# Mutating a minibinder against a cyanobacterial low-complexity protein

The target, a low-complexity protein from Cyanophyceae or possibly one domain of it: MTSLSPLDLDAIRDGQLLQLADRDLTGADLEEAQLSRADLSQSRLVGAILTGADLRHACLNRAVLSGVNGVGLQATGAIARGIWVGANLTQADFAEADLRGANFRGAILMGANLTRAMAIGAVLSGANLAGANLRGADLRGADLRGANLSQAQLQGADLSQADLAGASLTGANLEEVNGQGANLAGADFTNAYGLCANWLEARVTGVNQRGAIALDLPPEPPQP

The starting binder, 85 residues long: NTIDEYFELFDEIIEFKPSENEAIAKEAEEDPELREEADEAYKAINDAMEKFVDALTSGDEDEADEAMDEIIELFEELKEKYKKR

Structure prediction before any mutation:
């Protein structure tokens, strides 16, 4: 990985340098950087400041973005299959982004836009997705253990085979969700709305349904 | 490059899961003991993958290499559970 000079950082922020694969940008101040369609594949951005940065359609494949400050990050249509552990992505825009296998363990995604994101197998364990927009997101097989999805908009999302053990879905909108085979053990659906959701074969041990509307979960299976 | 190995292995592990593999889904449905053993194996693999990610974040190459070796070993053990059945 190659370290960058202060002049390189100015060029990056101004959109003059977009070929940034395999770069060491650890801790770099890239606030509001103009990185639309940049190639940041395999780059290290641990702890970088990406507040308000424009990464629409950028390639972050295999990048390490652990702990970045990405408040308001614009990543619509990005290939964001990287490591985002503990990142602050409050109000970030990942609409239609490719997040397959991306690791967001413990990330803050409050109010983030994940509409129609491709997130098969994404790791979101312990992530804070409160109020996030996940309409139409493909979350098949995603790890959402202990995630905070309170007040999230999940209409039409595909959560089949996802692991939601211990997740909070309090007040979430789950209309038309595909939850077939999902693990919901210990999940909290207090006041959730679930009209036309599909929970066939879901594991529901210990689920809290207080105040839920139209959730229609299957009966708890017998314990072995 | 251990990052490349991680994502290649992650893709292989995803393709081996019941959500993406009908043969595996069928075997797990027909054999509850195998399903429980596999569930525990997947949890161990996930734990090792998180160790790798933590090591990568801190820049600890030795810990990352050890975690990668553990992921590989655990995935091979998981595959063996299905071959013996």

The site is a stretch of target loops rich in arginine. Binder helix 1 lies against target R62, R81 and I83, while helix 3 meets R44, R105 and R203. Every structure and binding effect here is predicted, not measured.

Each mutant is compared with the reference, the best design so far. Mutations always refer to the binder.

## I3W

I3, in helix 1, rests against target R62. What does tryptophan do there? The mutant comes out behind in the prediction, with no reliable binding position. The large ring may be hard to accommodate beside the arginine.

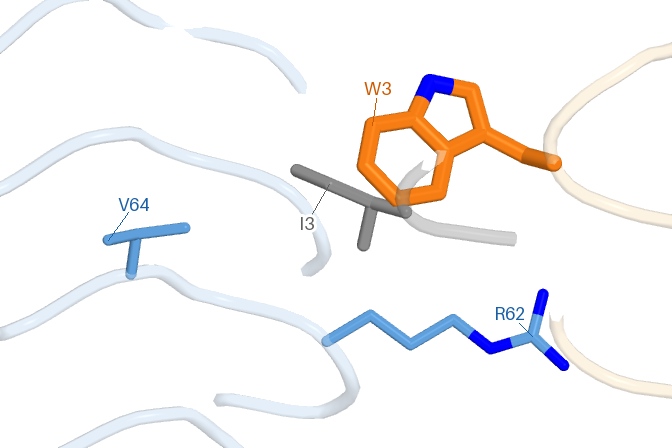
I3W near target R62 and V64, overlaid on the earlier pose, with the old side chain gray, the new one orange and target residues blue. In every panel, a dashed line is a polar contact in that particular model; the text counts only contacts that most of the models share.

## D39K + E50Q

In helix 3, D39 forms a salt bridge with target R203, while E50 pairs with R105 and hydrogen-bonds to N103. How do lysine and glutamine compare? The mutant ranks lower, and its placement is uncertain. Losing negative charge opposite arginines is a plausible cause, though the two effects cannot be separated.

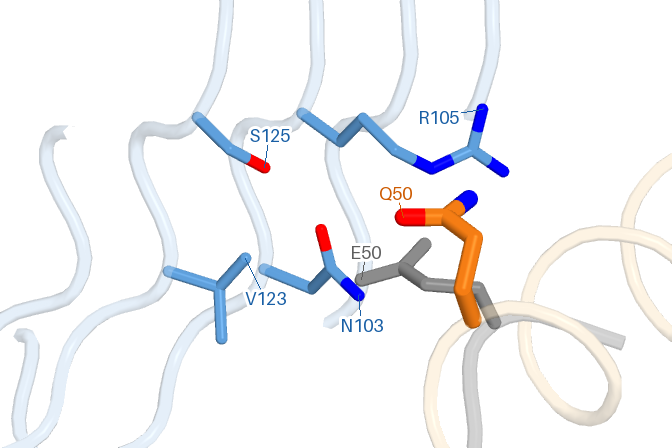
E50Q, overlaid on the earlier pose, with target N103, R105, V123 and S125.

## I14V + L56R

I14 in helix 1 grazes target G121. L56 in helix 3 touches target V64 and hydrogen-bonds through the backbone to R44. What follows from valine and arginine here? The pair comes out behind, without a dependable pose. A new positive charge near R44 may be unwelcome, but I14V could also contribute.

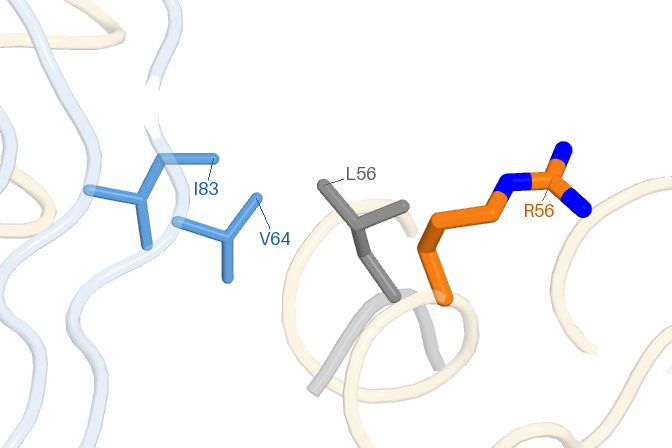
L56R beside target V64 and I83, superimposed on the earlier pose.

## F7L

F7 in helix 1 lies against target R62, R81, G82 and I83. How does leucine fare in its place? It ranks lower, and the binder's position becomes doubtful. Leucine keeps the hydrophobic character but probably covers this patch less well than a flat ring.

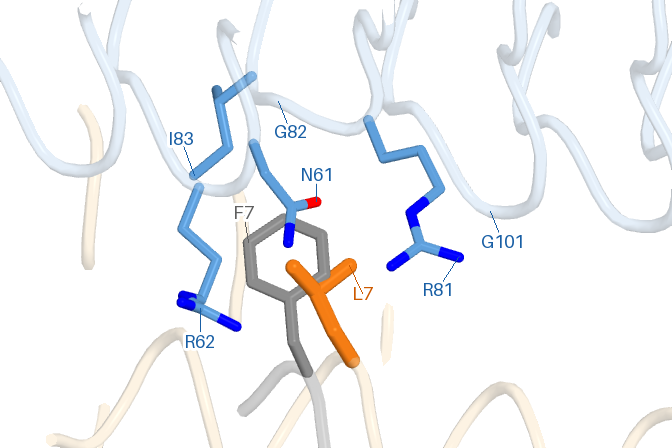
F7L among target N61, R62, R81, G82, I83 and G101.

## I3F + E20A

I3 contacts target R62, and E20, in a binder loop, just reaches target I120. What happens with phenylalanine and alanine? The prediction puts this mutant behind and offers no trustworthy pose. As with I3W, a ring at position 3 may fit poorly, although the loss of E20 could matter too.

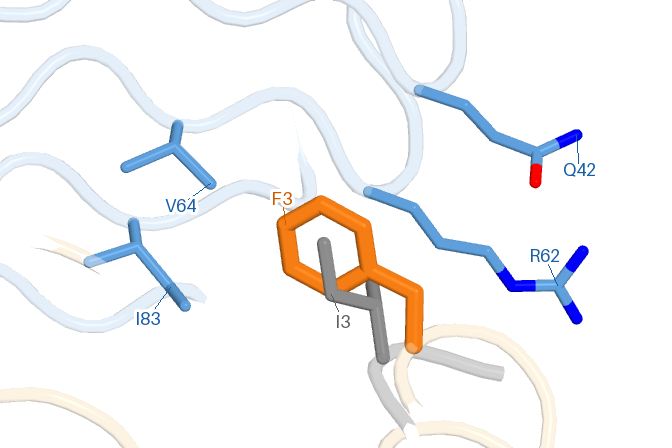
I3F with target Q42, R62, V64 and I83.

## E50I

E50 makes polar contacts with target N103 and R105. What if it becomes isoleucine? The mutant ranks lower and cannot be placed with confidence. A hydrocarbon side chain offers neither a hydrogen bond nor a salt bridge, which likely explains the drop.

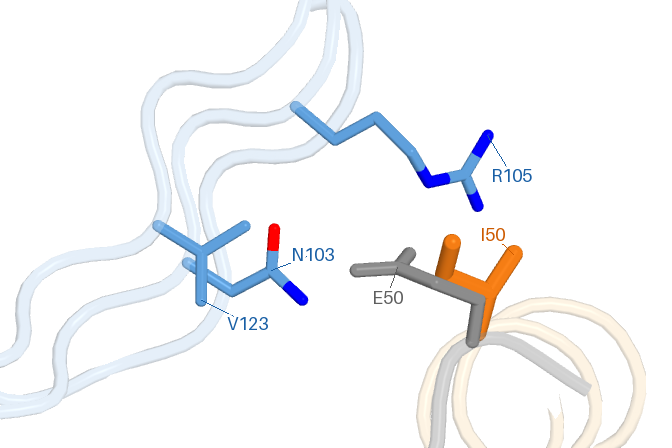
E50I, laid over the earlier pose, near target N103, R105 and V123.

## D54E

D54 in helix 3 also forms a salt bridge with target R105. What does one extra methylene change? Glutamate comes out behind in the prediction, leaving the pose unsettled. Since the charge is the same, the reach or geometry of the acid seems to matter.

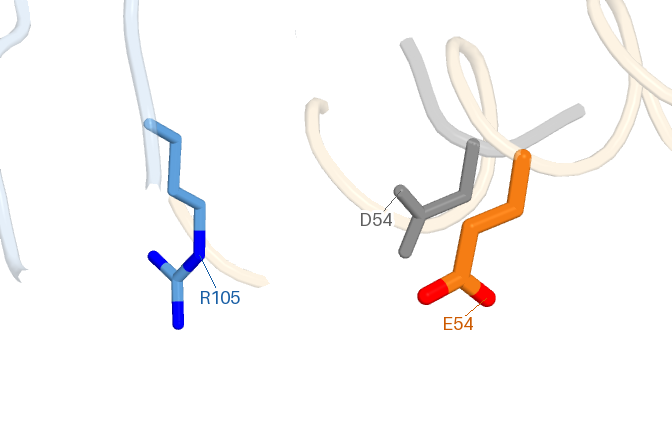
D54E opposite target R105.

## E50Q + D54E

Both E50 and D54 pair with target R105. How does neutralizing one while lengthening the other work out? This combination ranks lower, again with no convincing pose. D54E is unfavorable alone, so the result says little about glutamine itself.

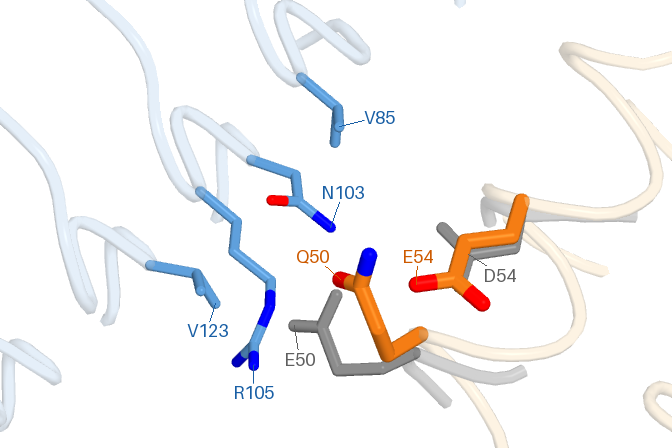
E50Q + D54E with target V85, N103, R105 and V123.

## L56V

L56 sits against target V64, with a backbone hydrogen bond to R44. How does the shorter valine compare? It comes out ahead in the prediction, and L56V enters the reference. Both contacts persist, so they do not explain the gain. A compact side chain may simply seat the end of helix 3 more comfortably.

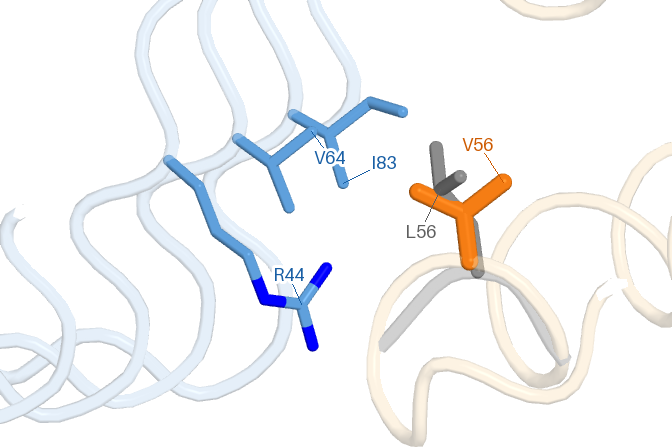
L56V beside target R44, V64 and I83.

## F10S + G59L

F10 in helix 1 covers target G101 and G121, while G59, in the loop after helix 3, hardly reaches target R44. What comes of serine and leucine at these positions? The mutant ranks higher, and both mutations are carried forward.

L59 now lies against R44, and S10 only brushes G101. Elsewhere, binder E15 gains a salt bridge with target R100, and V56 loses its contact with V64. The added packing may help, or removing the ring may let helix 1 settle differently; neither mutation is tested alone.

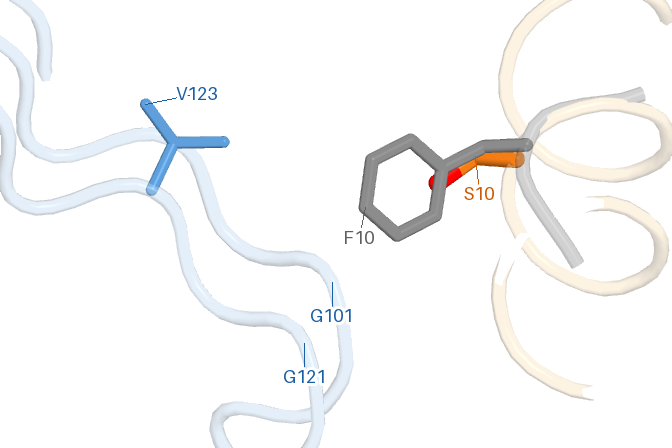
F10S near target G101, G121 and V123.

## E15I + E20D

In this reference, E15 pairs with target R100, and E20 touches I120 and pairs with R140. What is the effect of isoleucine and aspartate? The mutant comes out far behind, with no credible placement. Removing one acid and shortening the other probably compromises both salt bridges, in unknown shares.

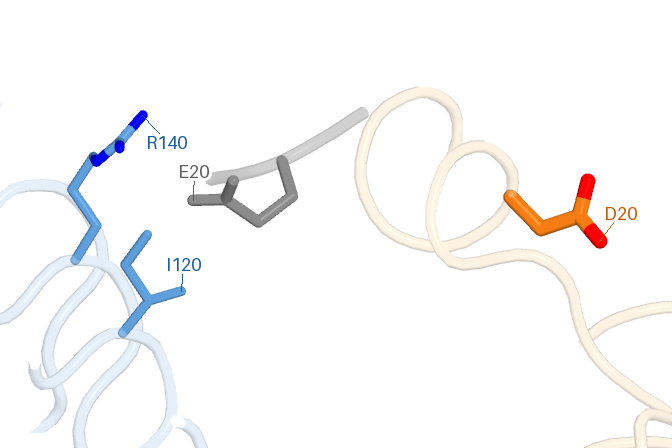
E20D with target I120 and R140, overlaid on the earlier pose.

## L59I

L59 leans on target R44. Does it matter if its isomer isoleucine takes over? The mutant ranks lower. I59 still touches R44, but the salt bridge between binder E15 and target R100 disappears. Branching nearer the backbone might shift the binder slightly, though the local contacts do not show why.

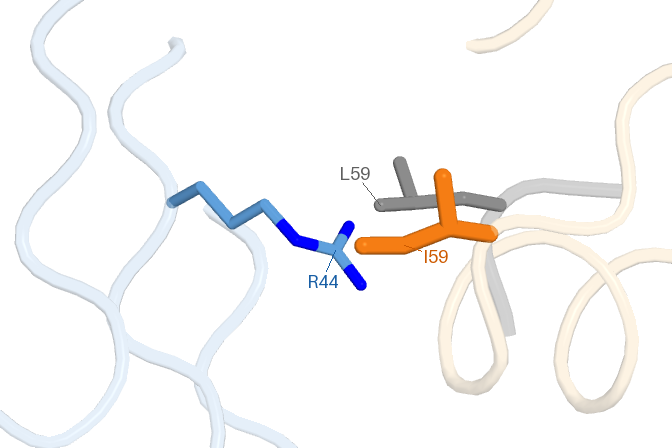
L59I next to target R44.

## E29R

E29 in helix 2 sits close to target E201, another acid. What does reversing the binder's charge do? Arginine comes out ahead in the prediction and joins the reference. R29 rests against E201 without a salt bridge being evident, so relief of repulsion and added packing are the likely benefits.

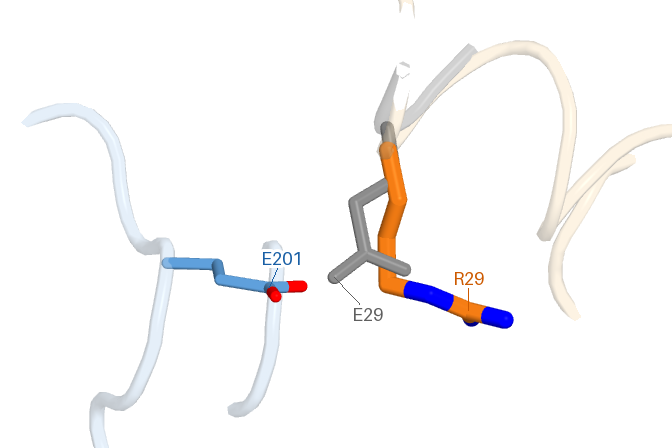
E29R facing target E201.

## E20N

E20 lies on target I120 and forms a salt bridge with R140. How does asparagine perform? It ranks lower. Shorter and neutral, N20 only skims those two residues, suggesting that glutamate's reach, its charge or both are useful here.

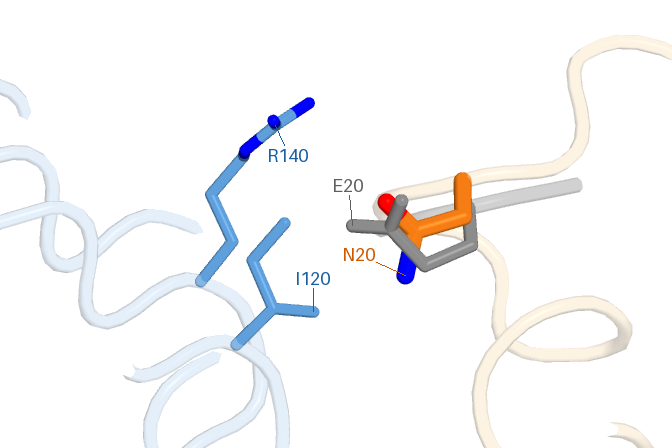
E20N near target I120 and R140.

## F7W + V56W

F7 covers target R62, R81, G82 and I83, and V56 makes a backbone hydrogen bond to R44. What happens with tryptophan at both? The prediction places the mutant far behind, and its pose is unreliable. Crowding is a reasonable guess, but it could arise at either position.

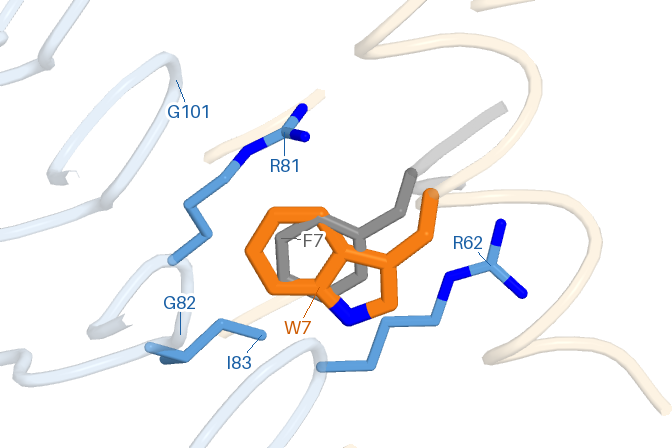
F7W against target R62, R81, G82, I83 and G101.

## V53W

V53 in helix 3 contacts the hydrophobic target residues I83 and V85. How does a much larger hydrophobe fare? The mutant ranks far lower, with no well-defined binding position. There is probably too little room for an indole ring between the helix and the target.

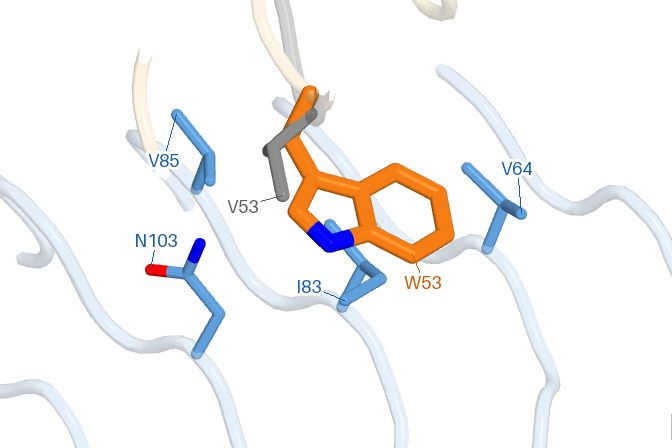
V53W with target V64, I83, V85 and N103.

## R35E

R35 in helix 3 hydrogen-bonds to the backbone of target G181 and E201, but lies near the positive R203. What does an acid do instead? It comes out behind in the prediction. E35 keeps no consistent contact with the target. Glutamate cannot donate hydrogen bonds to backbone carbonyls, and that loss apparently outweighs any relief of repulsion.

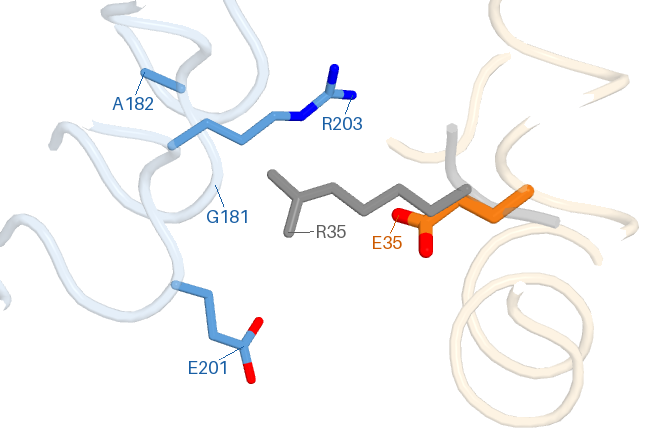
R35E near target G181, A182, E201 and R203.

## E8D + V53A

E8 in helix 1 scarcely meets target R62, while V53 rests on I83 and V85. What results from shortening both? The mutant ranks higher, and both mutations are kept.

D8 forms a salt bridge with R62, and A53 only lightly touches I83, V85 and N103. Binder Y6 gains a hydrogen bond to target N103, D11 a salt bridge with R100, and N46 a contact with D143. Alanine may allow a closer approach, which would fit the V53W result, but the new D8 bridge could equally be responsible.

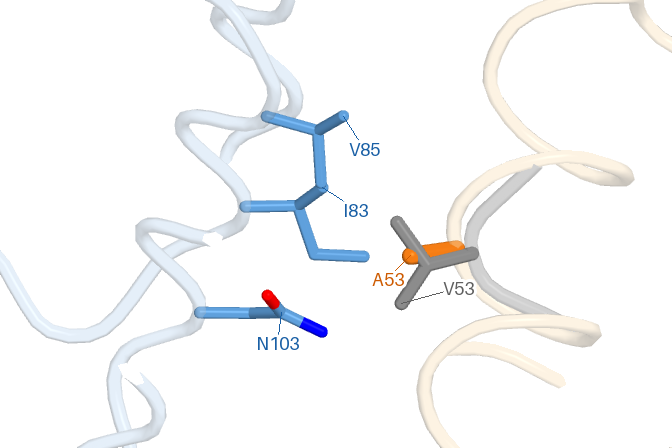
V53A beside target I83, V85 and N103.

## The resulting design

The best design overall combines E8D, F10S, E29R, V53A, L56V and G59L. It ranks far higher than the start, and its interface is predicted with confidence.

Its sequence: NTIDEYFDLSDEIIEFKPSENEAIAKEAREDPELREEADEAYKAINDAMEKFADAVTSLDEDEADEAMDEIIELFEELKEKYKKR

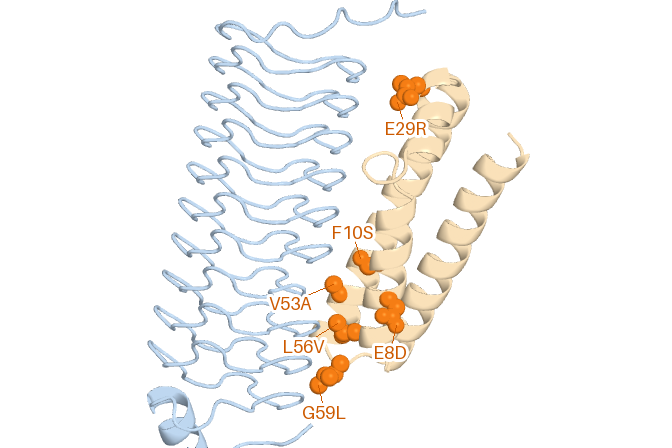
The final complex, with the target pale blue, the binder pale orange and side chains that differ from the start as orange spheres.

## What this target wants

The predictions favor acids placed precisely opposite the target's arginines. Binder D4 and D8 meet R62, D11 meets R81 and R100, E15 meets R100, E20 meets R140, D47 meets R145, and E50 meets R105 and R145. Of these, only E20 and E50 are tested singly, and both rank above their neutral replacements. Length also counts: aspartate is preferred to glutamate at 54, although its initial salt bridge is not among the final contacts.

Near target E201 the preference reverses. Arginine is favored over glutamate at binder positions 29 and 35, with R35 donating hydrogen bonds to the target backbone.

For packing, the predictions favor phenylalanine at 7 over the R62 and I83 patch, valine at 56, and leucine rather than isoleucine at 59 against R44. Small residues at 10 and 53 suit the best design, though each arrives with a partner mutation.

The changes to avoid, on this computed evidence, are tryptophan at 3 or 53, stripping charge from 20 or 50, and acids near E201. Large side chains at 56 are also suspect, but appear only in paired mutations.